# Covering the F9/F42 face of an ACT domain with a small helical binder

The binder in this document covers a patch where strands, loops and a helix meet. Much of the patch is greasy, with two phenylalanines as its broadest features, but acidic and basic residues sit among them. A good partner has to satisfy both kinds of chemistry.

The target is an ACT domain-containing protein from Chloroflexota. ACT domains are small modules, often found in proteins regulated by amino acids.

Target sequence: MRVTQISVFLENRPGRLANLLQVLAQAKVNLRALSLADTADFGIARIIVADTAAAMEAIRRAGLTAATTEVLRVEVPDVPGGLENTIVVPLAEAGVNIEYLYAHSGRPSERAEVVLKVDRLEKAEQVLKDRLANGA

On the target, strand residues S7, V8, F9, E11, F42, G43, I44, R46, T65, A66 and A67 form most of the site. Loop residues T39, A40, D41, G63 and L64 join them, as do M56 and R60 from helices.

The binder is an 80-residue minibinder made of helices.

Starting binder: SKLERRIKRLERGFELLFEMFPEDRYPLLAEAFALLTKMFREGASEEEVLEELKKLLAEYPDDPNGIHKAIIRVAKAAMQ

Every structure and every binding outcome here comes from computation, not from a measurement. The starting design has no reliably modelled position on the target, so its contacts can't be read with confidence. Each round tests one substitution on the current lead, and a substitution is carried forward only if the prediction improves.

## Round 1: E19G

Affinity class for E19G: compromised, by prediction. E19 sits in the binder's first helix, and glycine removes its whole acidic side chain. Neither version is placed confidently, so no contact can be compared. A likely reason is the lost negative charge, which could have served a basic target residue. The lead keeps E19.

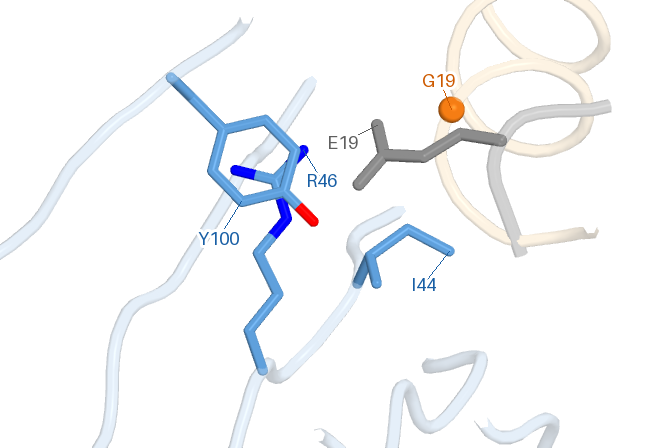
E19G in close-up with target residues I44, R46 and Y100; the old side chain is gray, the new one orange and the target's residues blue. The close-ups each come from a single predicted structure, whose polar contacts are dashed; a bond that most other predictions lack is treated as absent in the text.

## Round 2: L17A

Once L17A is introduced, the binder becomes a weaker binder, the model predicts. L17 is also in helix 1. Alanine stays apolar but is much shorter than leucine. The poses are too uncertain to show what was lost, though reduced greasy surface is a reasonable guess. L17 stays.

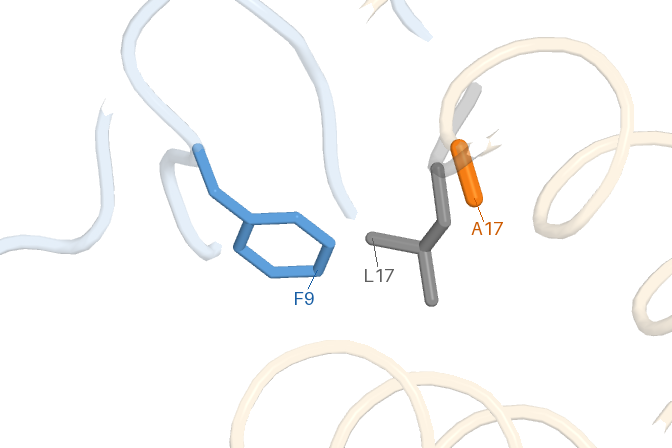
L17A in close-up with target residue F9.

## Round 3: V74W

V74W makes binding weaker, according to the prediction. V74 lies in helix 4, near the end of the chain. Tryptophan is apolar over most of its surface, like valine, but far larger. With no dependable pose before or after, the contacts offer no explanation; perhaps the big ring system simply doesn't fit. The lead is unchanged.

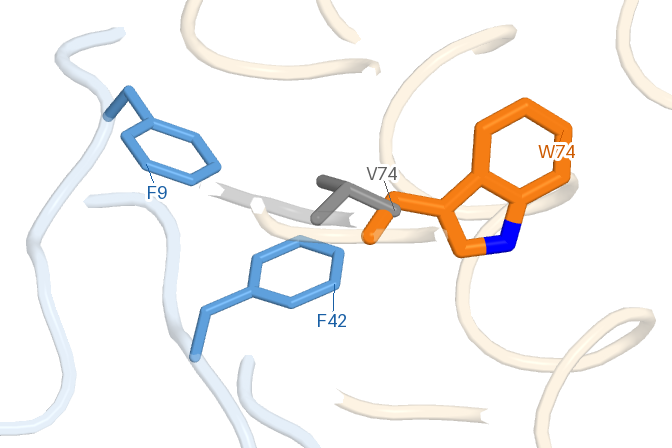
V74W in close-up with target residues F9 and F42.

## Round 4: I67G

After I67G, the predicted affinity for the target is lower. I67 is at the start of helix 4, and the substitution strips away a bulky apolar side chain. Glycine also makes a helix more flexible, which may be part of the cost. The modelled positions are too unsure to test that idea. I67 remains.

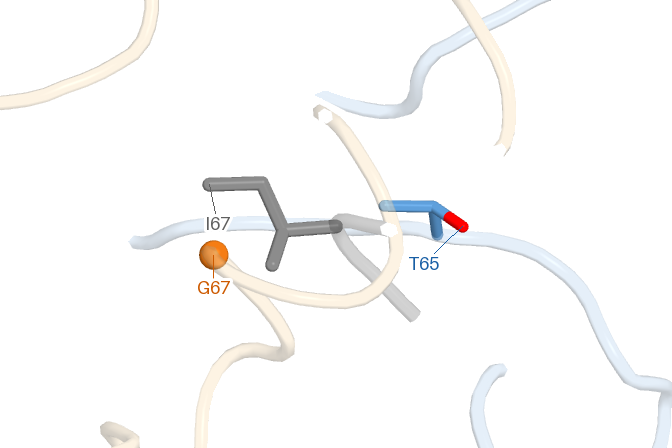
I67G in close-up with target residue T65.

## Round 5: V74E

Carrying V74E, the binder is probably a weaker binder than the current lead. This is the second substitution at position 74 in helix 4, now swapping valine for a charged side chain of moderate size. Contacts are again unresolved on both sides. Burying a negative charge near greasy residues would be costly, which may be what the prediction reflects. V74 stays.

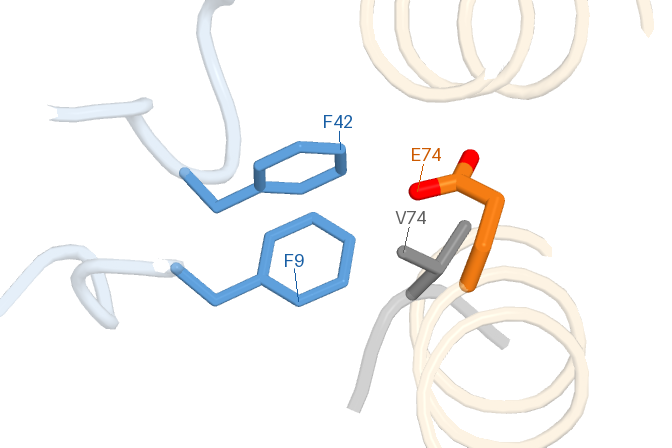
V74E in close-up with target residues F9 and F42.

## Round 6: I67S

Affinity class for I67S: compromised, again as a prediction. Serine at this helix 4 position is small and polar where isoleucine is large and apolar. There is no trustworthy contact to compare, but I67G and I67S share one feature, the loss of apolar bulk, and that is the simplest inference. The lead keeps I67.

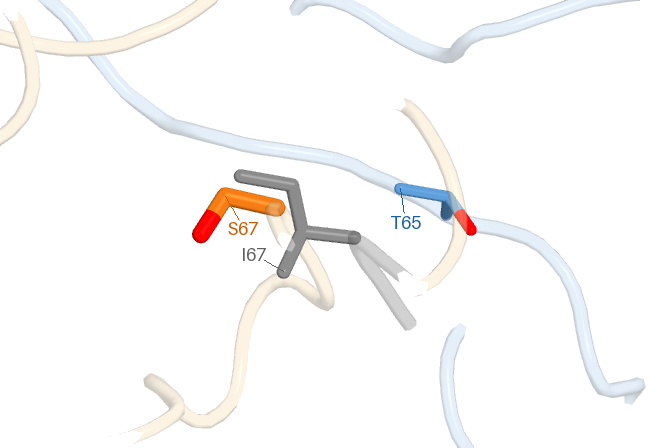
I67S in close-up with target residue T65.

## Round 7: E19Y

Once E19Y is introduced, the binder is predicted to become a weaker binder. Tyrosine brings an aromatic ring to this helix 1 position but, like glycine before it, carries no negative charge. The uncertain poses can't confirm a lost charge pair, though that reading fits both substitutions. E19 is retained.

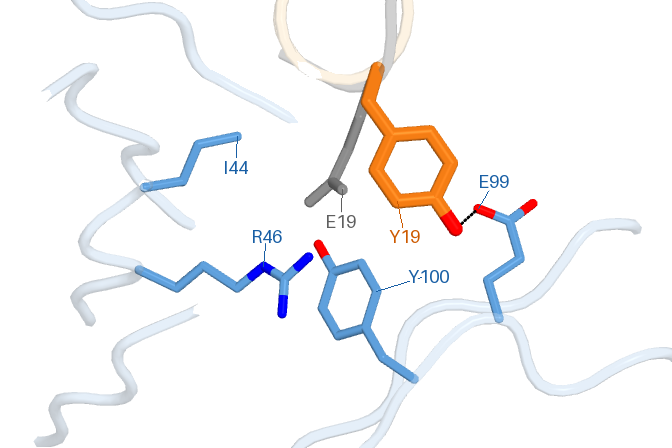
E19Y in close-up with target residues I44, R46, E99 and Y100.

## Round 8: G66F

G66F makes binding weaker in the model's estimate. G66 sits in the loop just before helix 4. Phenylalanine puts a large ring where there was no side chain at all. Neither pose is firm enough to show a clash, but added bulk in a tight spot is a plausible cause. The glycine stays.

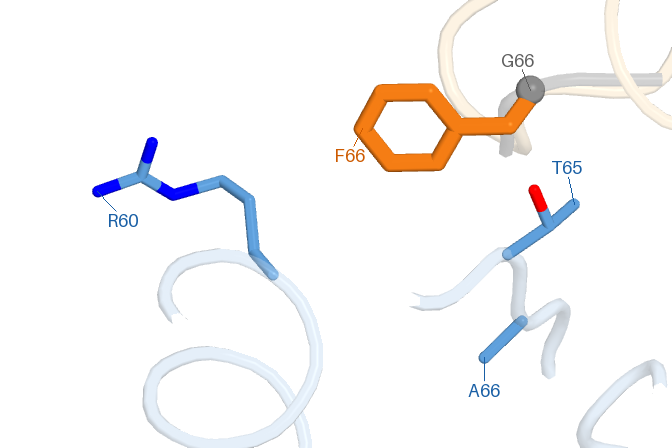
G66F in close-up, the old binder laid onto the new pose, with target residues R60, T65 and A66.

## Round 9: L17Y

After L17Y, the affinity for the target is lower, by prediction. Back in helix 1, leucine gives way to a larger, flatter side chain with a polar hydroxyl. The contacts remain unknown. Since the shorter alanine also fell behind, leucine's size and shape may matter here. L17 stays in the lead.

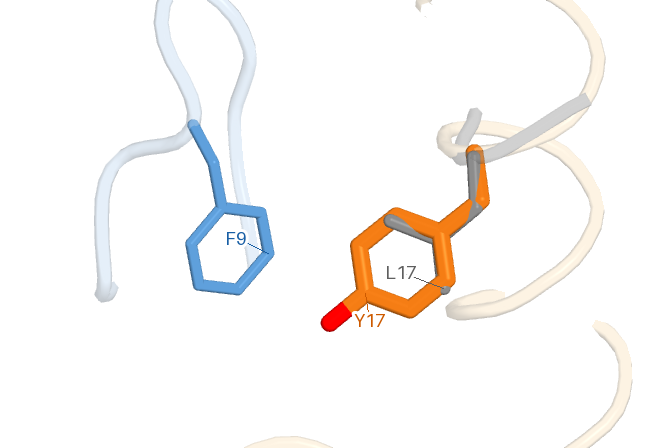
L17Y in close-up with target residue F9.

## Round 10: M20T

Carrying M20T, the binder is probably a weaker binder than the current lead. M20 is near the end of helix 1. Methionine is long, flexible and apolar; threonine is shorter and partly polar. No confident contact is available on either side, but a loss of apolar reach would fit the result. M20 remains.

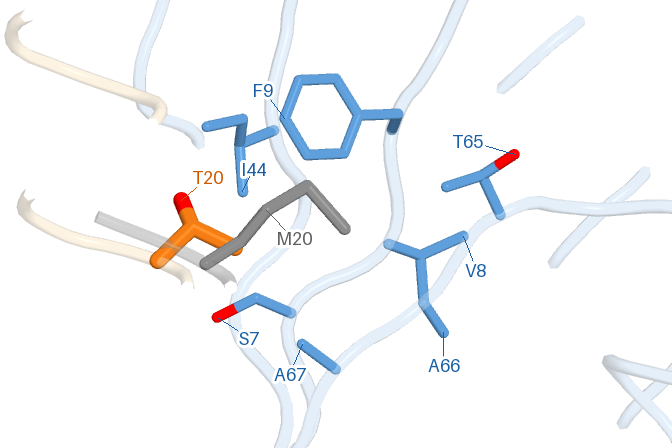
M20T in close-up with target residues S7, V8, F9, I44, T65, A66 and A67.

## Round 11: L16G

Affinity class for L16G: predicted to be compromised. L16, another helix 1 leucine, loses its entire side chain. The model places neither version securely, so the contacts can't settle the matter. The missing apolar surface is the likeliest explanation. L16 is kept.

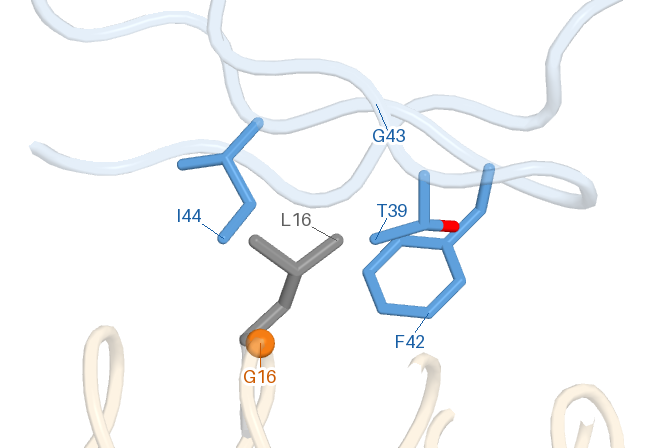
L16G in close-up with target residues T39, F42, G43 and I44.

## Round 12: L17E

Once L17E is introduced, the binder becomes a weaker binder, as computed. Glutamate exchanges leucine's greasy side chain for a charged one. The poses give no usable contacts, but alanine, tyrosine and glutamate have now all been predicted worse than leucine at this position. An intermediate, fully apolar side chain seems to suit it. L17 stays.

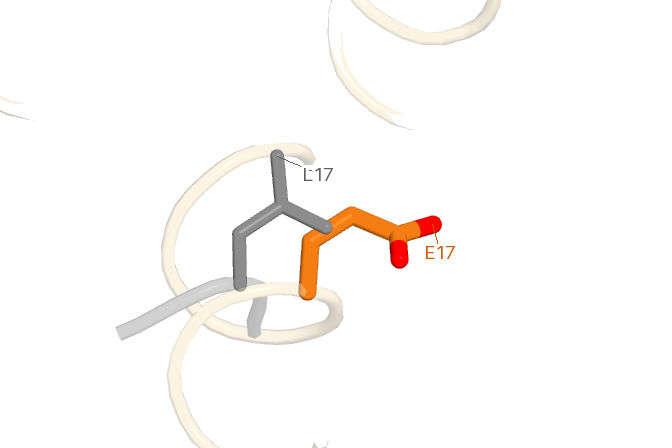
L17E in close-up, the old binder laid onto the new pose, with no target residue close enough to be drawn.

## Round 13: A70V

A70V makes binding much stronger, the model predicts. Position 70 is in helix 4, one turn after G66. Alanine had no dependable contacts, whereas the new valine rests against the target's F9 and T65. Its extra apolar surface probably helps against the phenylalanine. A70V is carried forward, and the new lead now has contacts that can be read.

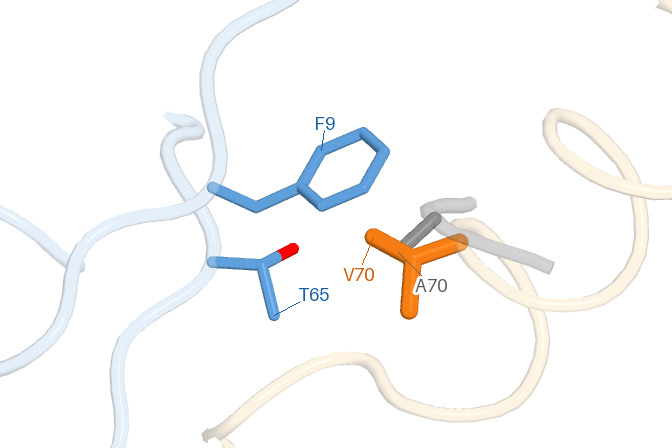
A70V in close-up with target residues F9 and T65.

## Round 14: G66N

After G66N, the predicted affinity for the target is lower. In the lead, G66 makes only marginal contact with T65. The asparagine presses against T65 more fully, while L16 gains contact with G43 and E19 with I44. More contact would normally look helpful, so the listed contacts don't explain the drop. As with G66F, any side chain here may be unwelcome bulk. The glycine stays.

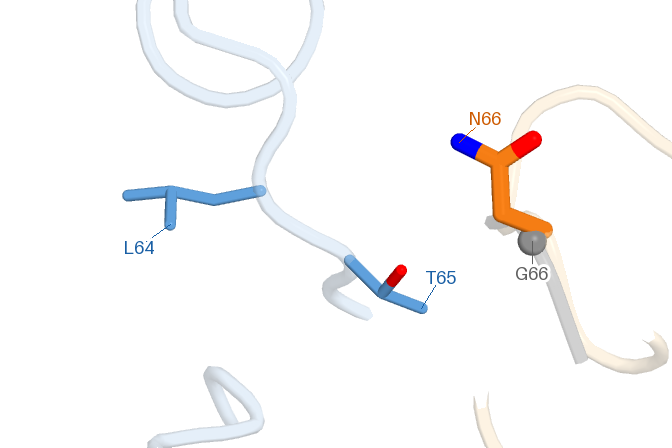
G66N in close-up with target residues L64 and T65.

## Round 15: R73L

Carrying R73L, the binder is probably a stronger binder than the current lead. In helix 4, R73 forms a salt bridge with the target's E11. Leucine gives that up and lies against F42 instead. Elsewhere, L16 gains contact with G43, E19 with I44 and F21 with T65. An apolar partner for F42 may be worth more than the charge pair. R73L joins A70V in the lead.

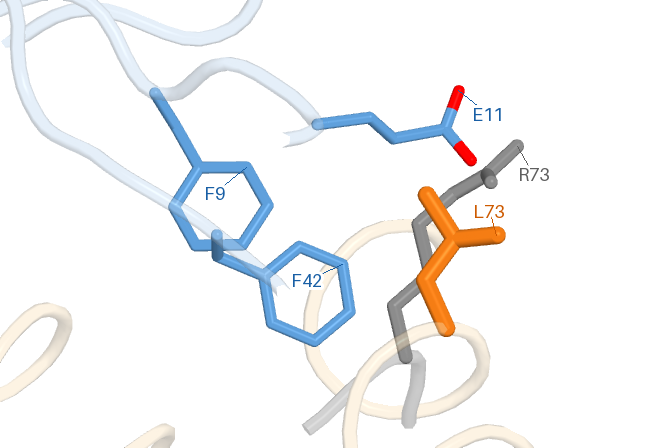
R73L in close-up with target residues F9, E11 and F42.

## Round 16: G66N, a second time

Affinity class for G66N on the A70V/R73L lead: compromised, by prediction. The backbone of G66 now hydrogen-bonds to T65. With asparagine, that bond gives way to side-chain contact with T65, while E19 reaches Y100 and N65 touches A66. The lost hydrogen bond can't be the whole story, because G66N also fell behind when no such bond was present. Glycine's lack of a side chain remains the simplest common thread. G66 is kept.

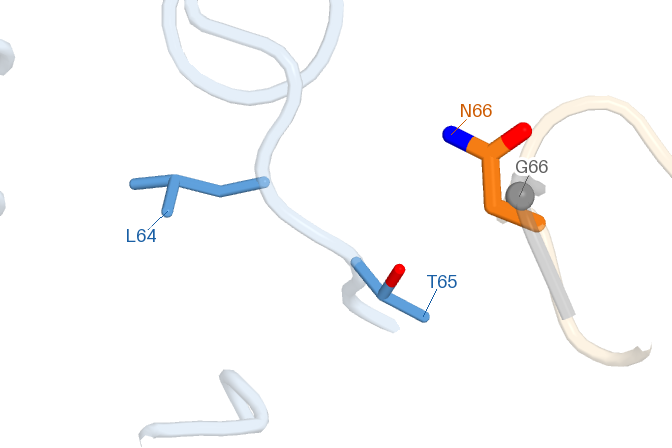
G66N in close-up with target residues L64 and T65.

## Round 17: V70G

Once V70G is introduced, the binder becomes a tighter binder, the model predicts. The valine's contacts with F9 and T65 disappear, and the backbone of G70 hydrogen-bonds to T65 instead. R9 now lies against D41 and F42, and R12 forms a salt bridge with D41. In exchange, R12 leaves T39, M20 leaves T65, and N65 loses its backbone hydrogen bond to T65. The new pairing of opposite charges at D41 may offset the lost apolar contact, but that is tentative. V70G is carried forward.

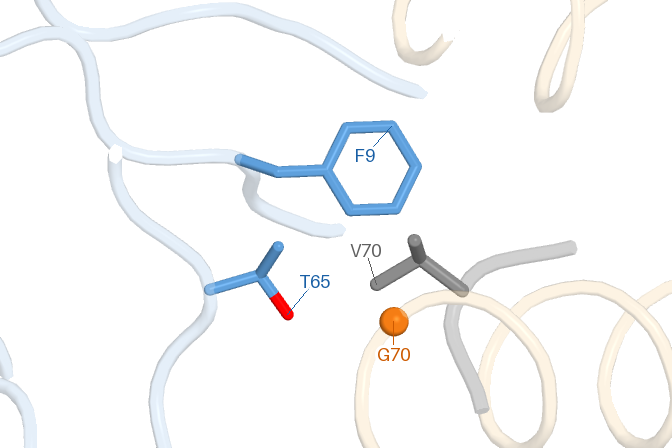
V70G in close-up with target residues F9 and T65.

## The best design

The best design overall carries A70G/R73L relative to the start. It is predicted to bind far better than the starting design, and its modelled interface is confident.

Final binder: SKLERRIKRLERGFELLFEMFPEDRYPLLAEAFALLTKMFREGASEEEVLEELKKLLAEYPDDPNGIHKGIILVAKAAMQ

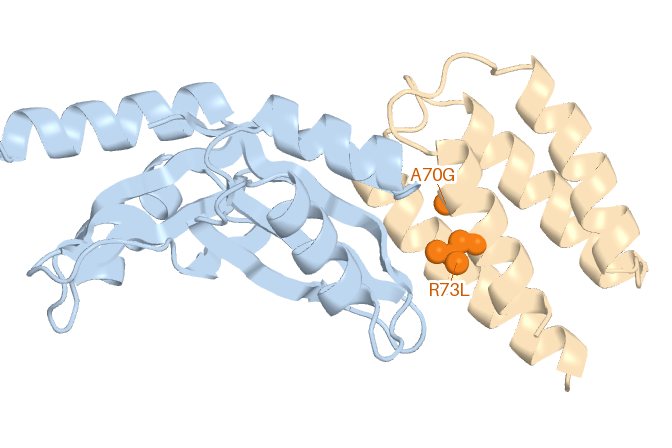
The whole final complex, with the target pale blue, the binder pale orange and the side chains that differ from the start as orange spheres.

## What this target wants from a binder

The predictions favor an apolar core from helix 1. In the final model, L16 reaches F9, T39, F42, G43 and I44, L17 meets F9, and M20 spans S7, V8, F9, I44, A66 and A67. Every replacement tried at these three positions is predicted to weaken binding. L17 is the best tested: smaller, larger and charged side chains all fall behind leucine.

Charge belongs beside its opposite. E19 pairs with the target's R46, and both uncharged replacements do worse. R9 and R12 pair with D41, although neither arginine was varied.

Helix 4 wants modest apolar side chains. V74 touches F9 and F42, and both tryptophan and glutamate are predicted to be worse there. Leucine beats arginine at position 73, though in the final model it sits against E11 rather than F42, so the reason is uncertain. I67 has no listed target contact, yet glycine and serine both cost affinity; it may support the binder's own fold.

The loop before helix 4 favors glycine at position 66, where phenylalanine and asparagine both lose. Position 70 is less settled: valine beats alanine in one background, and glycine beats valine once R73L is present. A70G was never tried alone, so its separate value is unknown.

What to avoid, then, is charge or excess bulk facing F9 and F42, a side chain at position 66, and the loss of the acidic group at position 19.